# Replacements in a nanobody against a Phaeodactylibacter xiamenensis nucleotidyltransferase

The target, a nucleotidyltransferase from Phaeodactylibacter xiamenensis, possibly one domain of it: MQLKQQHIDIIQRYFSQQPVKRAYLFGSYAKAEADANSDVDILVDLEYKEGIGLLFIEMQLALEDLLKKKVDLVSTKALSKHIAPLIEKDKRLIYEK

The starting binder, a 117-residue nanobody (VHH): QVQLVESGGGLVQAGGSLRLSCAASGISEIILAMAWYRQDPGKQRALVARITYSGYPFYDDSVKGRFTISRDNAKNTVHLQMNSLKPEDTAVYYCNAIPFRNRPHYWGQGTQVTVSS

Predicted complex (target, then binder):
Amino acid sequence: MQLKQQHIDIIQRYFSQQPVKRAYLFGSYAKAEADANSDVDILVDLEYKEGIGLLFIEMQLALEDLLKKKVDLVSTKALSKHIAPLIEKDKRLIYEK
Amino acid sequence: QVQLVESGGGLVQAGGSLRLSCAASGISEIILAMAWYRQDPGKQRALVARITYSGYPFYDDSVKGRFTISRDNAKNTVHLQMNSLKPEDTAVYYCNAIPFRNRPHYWGQGTQVTVSS
Repeated sequence: MQLKQQHIDIIQRYFSQQPVKRAYLFGSYAKAEADANSDVDILVDLEYKEGIGLLFIEMQLALEDLLKKKVDLVSTKALSKHIAPLIEKDKRLIYEK
Repeated sequence: QVQLVESGGGLVQAGGSLRLSCAASGISEIILAMAWYRQDPGKQRALVARITYSGYPFYDDSVKGRFTISRDNAKNTVHLQMNSLKPEDTAVYYCNAIPFRNRPHYWGQGTQVTVSS
């Protein structure tokens, strides 16, 4: 199962109002292997500014409200060296400022 | 201790307006989000609207275009402007707050909104 275009449009519209440079799907939705209960895994490349920690948590909550799905939001700077190559393999660009 | 105090409920004719207010006290950290929920008899509370600390609002589809949520971060207050009210909007409305750390939900005692036909 792929993420529907209406959800991609919601994500794009939301991120256009946020300090986000780029966003990617990864995980089961990026691989078209998701089911109705799958988390939406999103990798974001942030514009870092004061208060970004609070804003990051706000963005995850807001996306969950908008998509009516559980969202796992991950920043590019939070990726470990062991996990980053796995995500790079499967990620798909969904938003760029 | 932590208290959320709602006000602004009451009886109004269909097509009318109400403004709900909620003040949070006893929370010393940033409140990540404030929200209004409604409860119908015998049902679980349902989210009506939420607003984040940065001011991003969310609305249930049934109230979009009619209700407006806002907050004042300095006073830890949240408001719900309810316009074009319908009998279906009749419910007990609860204020909700999610602090940034530890993330327990805090709830008000509720305020009744009754819309007569």

The site lay on the target's helices and comprised Y14, Q17, G53, L54, L55, I57, E58, L61, A62, D65 and L66, a largely hydrophobic surface interrupted by two carboxylates. The nanobody met it with I30 and L32 from CDR1, F100 from CDR3, and R50, T52, Y53, S54, Y56 and F58 from CDR2. Numbering runs sequentially along each chain and follows no antibody scheme.

All structures and binding outcomes here were predicted in silico, and none was measured. Every replacement was made in the nanobody, and each trial was compared with its parent, the best design up to that point.

## Trial 1: F58->V + F100->G

The binder's F58 lay against target D65 and L66, while its F100 covered target L54 and I57. Replacing both was expected to reduce affinity sharply, and the starting design remained the parent. The variant could not be placed on the target with confidence. Losing aromatic rings at opposite ends of the interface may have removed too much buried surface, though the pair did not show which loss mattered.

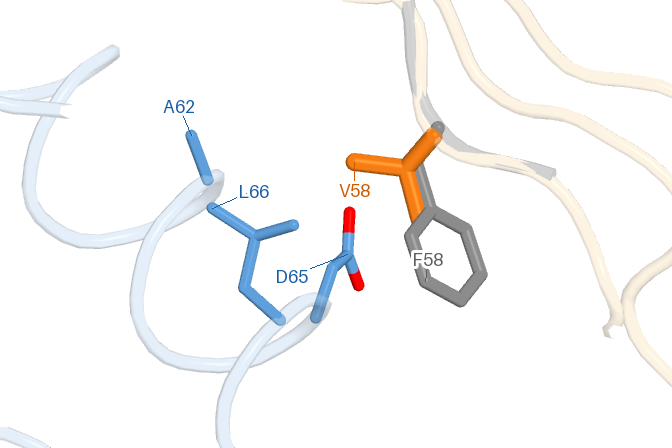
F58->V near target A62, D65 and L66, with the variant laid onto the parent's pose and, as in the other close-ups, the old side chain gray, the new one orange and target residues blue. The close-ups each come from a single predicted structure, whose polar contacts are dashed; the text goes by what most predictions agree on, which may be fewer bonds.

## Trial 2: R50->N + T52->H

In the parent, R50 formed a salt bridge with target D65 and leaned on target L61. T52 rested against target E58 and hydrogen-bonded to it. The pair was predicted to be severely damaging and was dropped. No reliable pose emerged. Asparagine has neither the charge nor the reach of arginine, so a lost salt bridge was a plausible cause, but the histidine could also have contributed.

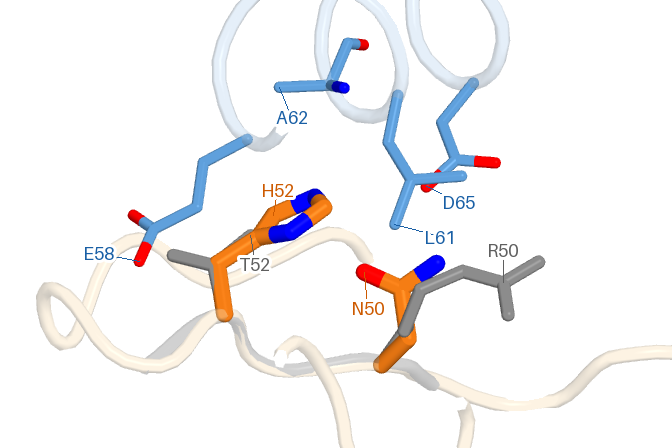
R50->N + T52->H laid onto the parent's pose, with target E58, L61, A62 and D65.

## Trial 3: Y56->R + F58->L

These CDR2 aromatics shared one end of the site, Y56 touching target Y14, A62 and L66, and F58 touching target D65 and L66. The variant underperformed badly in silico and was not kept. Its position on the target was uncertain. I would suspect the charged arginine, which is costly to bury among nonpolar groups, although the leucine was not tested separately.

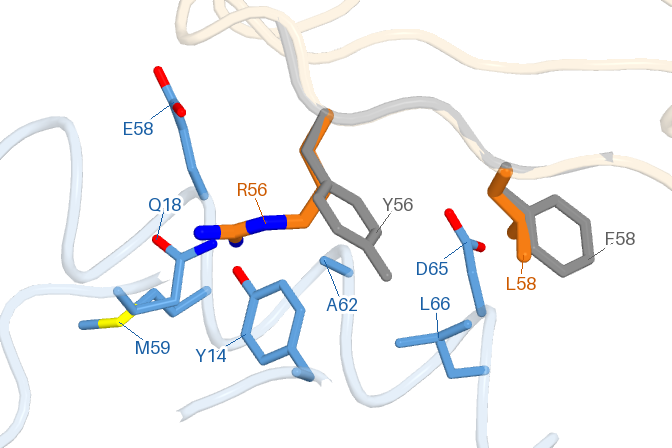
Y56->R + F58->L laid onto the parent's pose, with target residues including Y14, A62, D65 and L66.

## Trial 4: L32->F + A33->I

L32 of CDR1 sat against target I57, E58 and L61, and its neighbor A33 only grazed target L61. A large loss of affinity was predicted, so the parent stood. The model found no convincing arrangement for the complex. Both replacements added bulk, which may have crowded the target helix or disturbed the nanobody's own packing.

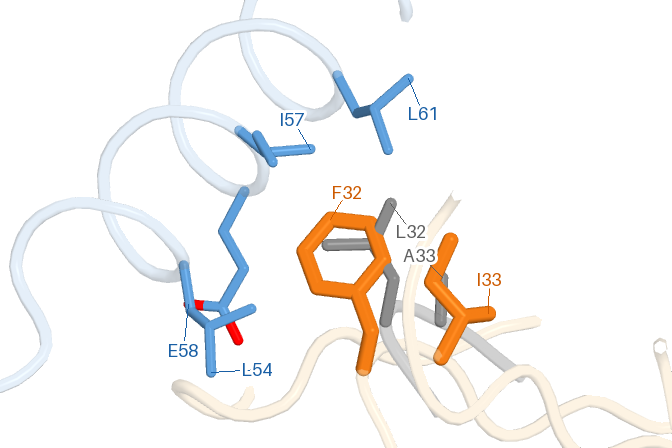
L32->F + A33->I beside target L54, I57, E58 and L61.

## Trial 5: Y53->H + Y56->F

The binder's Y53 rested on target L54, and its Y56 on target Y14, A62 and L66. This pair was expected to enhance affinity, and it became the new parent. H53 and F56 kept the same partners as the tyrosines, so the contacts alone did not explain the gain. Removing the hydroxyl at 56 may have suited its mostly nonpolar surroundings while preserving the ring, but the two effects could not be separated.

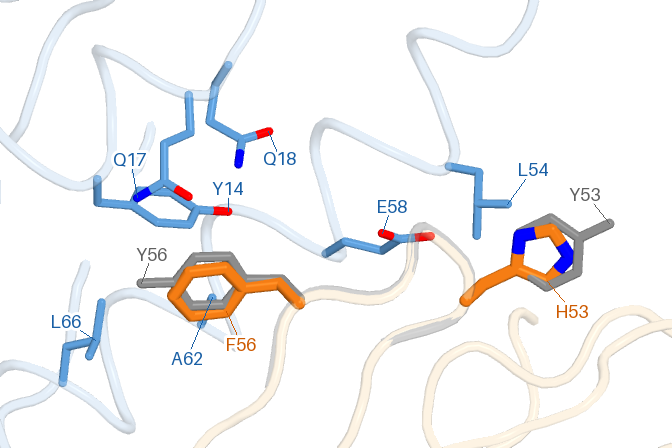
Y53->H + Y56->F among target residues including Y14, L54, A62 and L66.

## Trial 6: R50->V + F58->V

Both of these binder residues met target D65, R50 through its salt bridge and F58 through its ring. They also touched target L61 and L66, respectively. The double replacement was predicted to be highly damaging and was discarded. It gave no trustworthy pose. As in trial 2, the positive charge facing the aspartate was gone, which pointed toward R50 without isolating it.

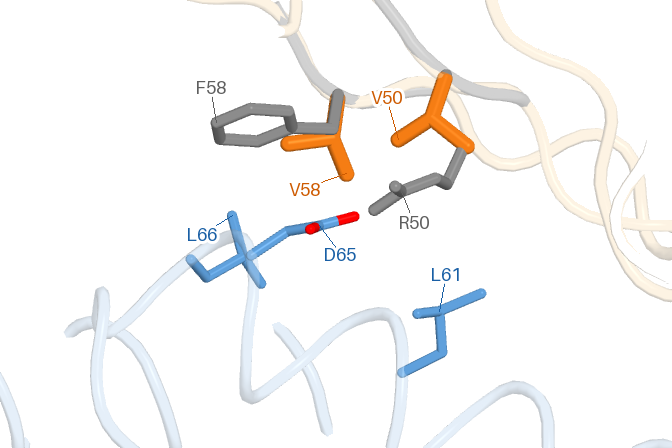
R50->V + F58->V laid onto the parent's pose, with target L61, D65 and L66.

## Trial 7: S54->G + F100->I

The binder's S54 hydrogen-bonded to target E58 through both backbone and side chain, and F100 lay over target L54 and I57. Affinity was expected to fall steeply, and the parent was retained. The variant's binding mode was unresolved. Glycine removes the serine hydroxyl and loosens the loop, while isoleucine lacks the broad face of a ring. Either could have accounted for the result.

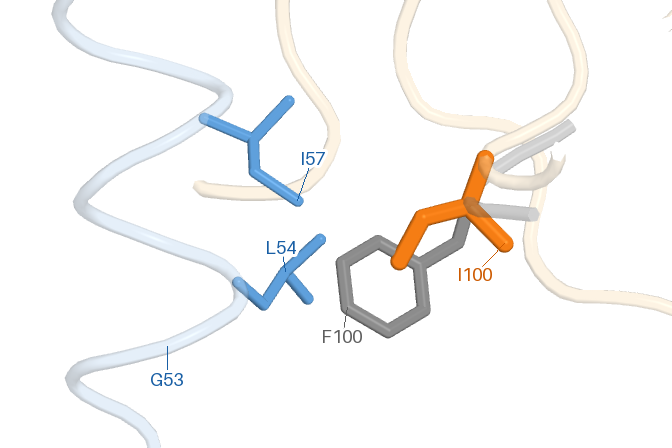
F100->I next to target G53, L54 and I57.

## Trial 8: T52->F

T52 in CDR2 still touched and hydrogen-bonded to target E58. With phenylalanine in its place, the design outperformed the parent in silico and succeeded it. F52 gave up the hydrogen bond but spread across target E58, L61 and A62, while the binder's L32 and R50 lost their contacts with target L61. The ring appeared to take over that patch of helix, and the added nonpolar burial probably outweighed the polar loss. Target E58 still had the binder's S54 as a hydrogen-bonding partner.

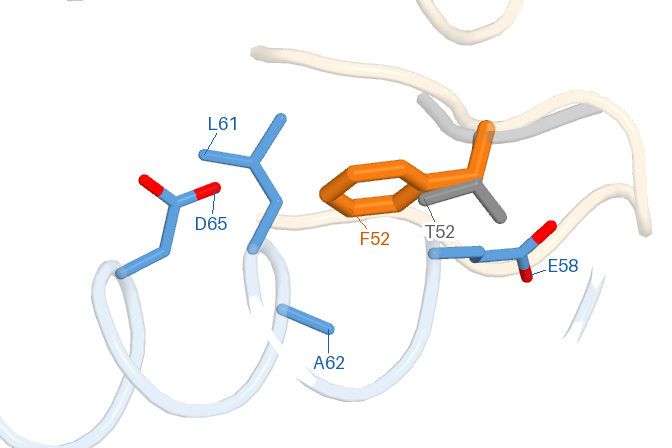
T52->F with target E58, L61, A62 and D65.

## Trial 9: F100->Y + R103->L

In this parent's CDR3, F100 contacted target G53, L54 and I57, and R103 also reached target I57. The combination was predicted to be advantageous and was carried forward. Y100 stayed on target L54 and I57 but no longer touched G53, and L103 made no persistent contact with the target. With no new partners, the contacts offered no explanation. A better-settled loop or the removal of a charge beside a hydrophobic patch was possible, and neither replacement could take sole credit.

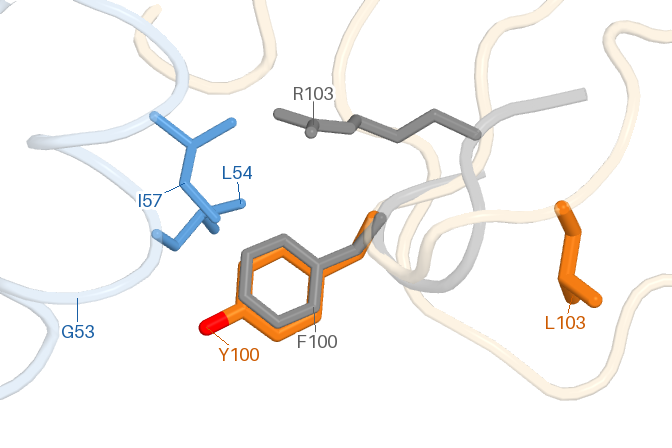
F100->Y + R103->L near target G53, L54 and I57.

## Trial 10: P57->A + F58->V

The binder's P57 had no regular partner on the target, whereas F58 lay on target D65 and L66. The pair was predicted to be tolerated, but without a gain it was not adopted. A57 remained out of contact, and V58 kept both of the phenylalanine's partners. A small hydrophobic side chain evidently sufficed here. That shifted suspicion in trials 1 and 6 toward F100->G and R50->V, although those trials had different parents.

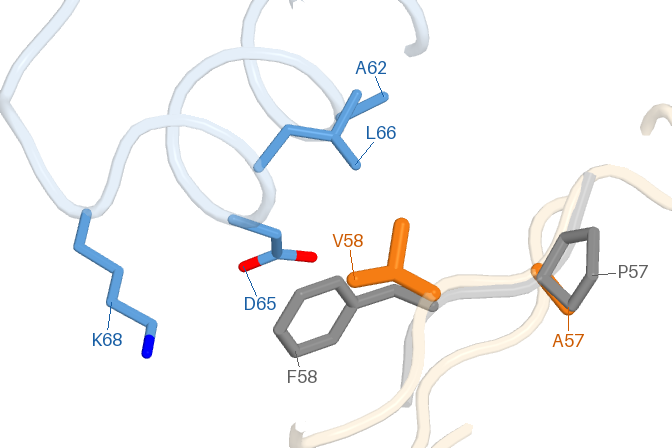
P57->A + F58->V with target A62, D65, L66 and K68.

## Trial 11: H53->Y + F58->V

H53 touched target L54, and this trial restored the starting tyrosine there while again replacing F58, the neighbor of target D65 and L66. Expected affinity was essentially unchanged, and so the parent stayed. Y53 and V58 retained those same contacts. Either ring seemed adequate at 53, hinting that Y56->F had mattered more in trial 5, though it was never tested alone.

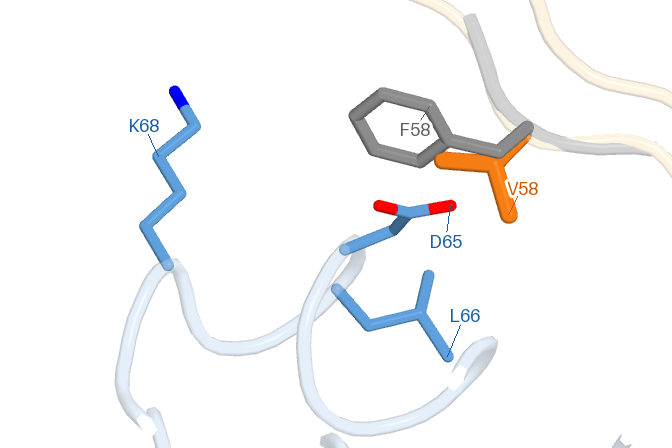
F58->V, one of this trial's replacements, beside target D65, L66 and K68.

## Trial 12: F58->V

Here the ring resting on target D65 and L66 was replaced by itself. The variant performed about as well as the parent in silico, and F58 was kept. Valine again reached both target residues. This confirmed that the prediction did not depend on an aromatic at 58 in this parent, perhaps because the binder's F56 also covered target L66.

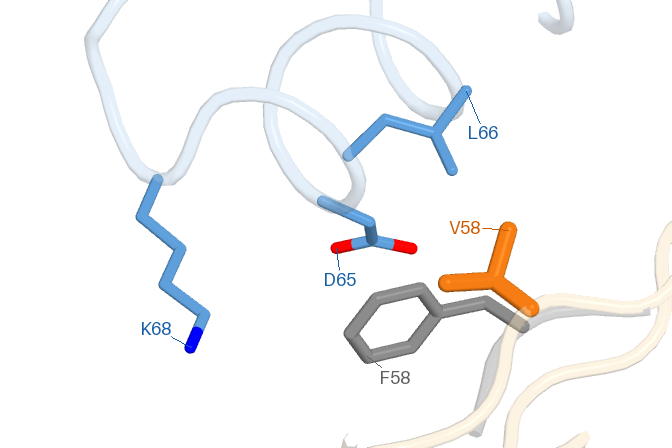
F58->V alone, with target D65, L66 and K68.

## Trial 13: G55->M + N102->G

Neither G55 in CDR2 nor N102 in CDR3 made lasting contact with the target. Together the replacements were expected to reduce affinity greatly, and they were set aside. The complex had no well-defined pose. Since neither position had a contact to lose, altered loop conformation was a reasonable guess: one loop lost a glycine and the other gained one.

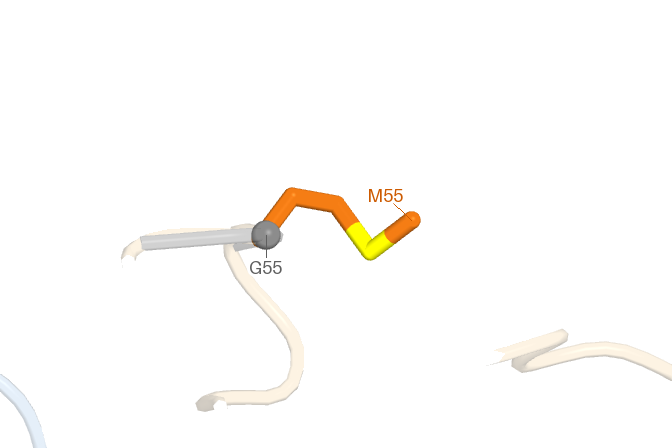
G55->M laid onto the parent's pose, with no target residue close enough to be drawn.

## Trial 14: F52->L

The binder's F52 spanned target E58, L61 and A62. Leucine underperformed it by a wide margin in silico, so phenylalanine stayed. No dependable pose was obtained. Hydrophobicity alone was apparently insufficient: leucine may have offered neither the flat coverage of the ring nor the hydrogen bond of the original threonine. Histidine, tried only alongside R50->N, could not be judged separately.

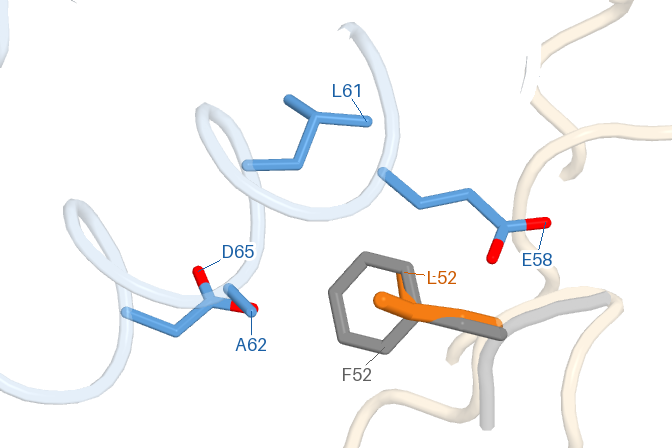
F52->L with target E58, L61, A62 and D65.

## Trial 15: G55->M

G55, without a target partner of its own, sat between the binder's contact residues S54 and F56. Methionine was predicted to be strongly damaging and was rejected. M55 did not engage the target either, so its contacts gave no explanation. Glycine can adopt backbone angles that strain other residues, and the CDR2 turn may have needed them to position its neighbors. This replacement could have accounted for trial 13, leaving the effect of N102->G unknown.

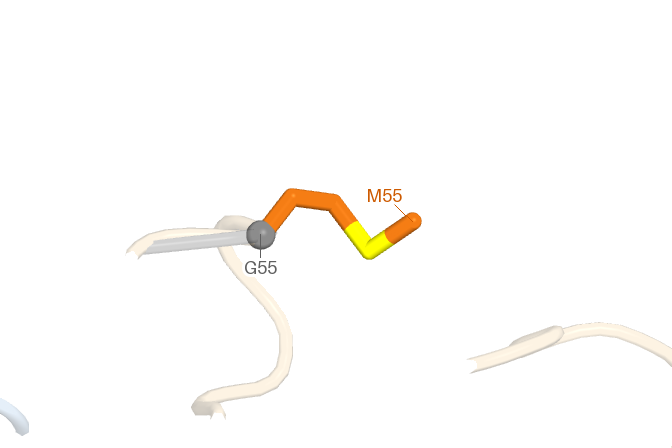
G55->M with the parent laid onto the variant's pose and no target residue close enough to be drawn.

## Trial 16: P104->V

P104 in CDR3 had no stable contact with the target. Valine was expected to reduce affinity, though less drastically than G55->M, and the proline was retained. V104 likewise stayed clear of the target. The effect was presumably indirect, as proline restricts the backbone and may have helped hold the loop bearing Y100 in shape.

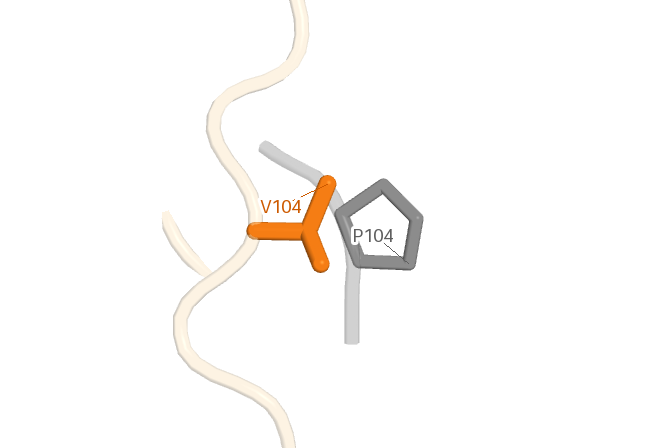
P104->V, with no target residue close enough to be drawn.

## The resulting design

The best design came from trial 9 and carried T52->F + Y53->H + Y56->F + F100->Y + R103->L. It far outperformed the start in silico, although confidence in its predicted interface was only moderate.

Its sequence: QVQLVESGGGLVQAGGSLRLSCAASGISEIILAMAWYRQDPGKQRALVARIFHSGFPFYDDSVKGRFTISRDNAKNTVHLQMNSLKPEDTAVYYCNAIPYRNLPHYWGQGTQVTVSS

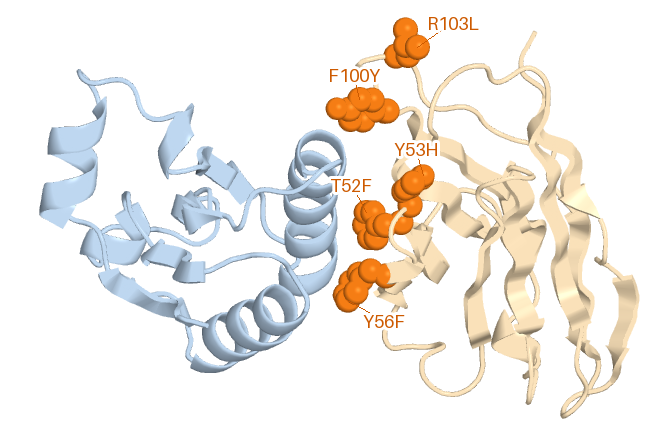
The whole final complex, with the target pale blue, the binder pale orange and side chains that differ from the start shown as orange spheres.

## What this target wants from a binder

The predictions favored aromatic coverage of the target's hydrophobic helical face, mostly from CDR2. The clearest case was the binder's F52 over target E58, L61 and A62, which surpassed both threonine and leucine in single replacements. The preferred design also placed F56 on target Y14, A62 and L66, and Y100 on target L54 and I57, though the evidence for those rings came from paired changes. In CDR1, aliphatic I30 met target L54, and L32 met target I57 and E58.

The target's carboxylates kept polar partners in every favored design: the binder's R50 for a salt bridge to D65, and its S54 for hydrogen bonds to E58. There was more freedom at binder position 53, which took histidine or tyrosine, and at 58, which took phenylalanine or valine in the final background.

The predictions argued against leucine at binder position 52, methionine in place of G55 and valine in place of P104, even though the latter two positions lay off the contact surface. With less certainty, because they were tried only in pairs, they also disfavored removing R50 or S54, putting arginine at 56, giving up the ring at 100, and adding bulk at 32 and 33.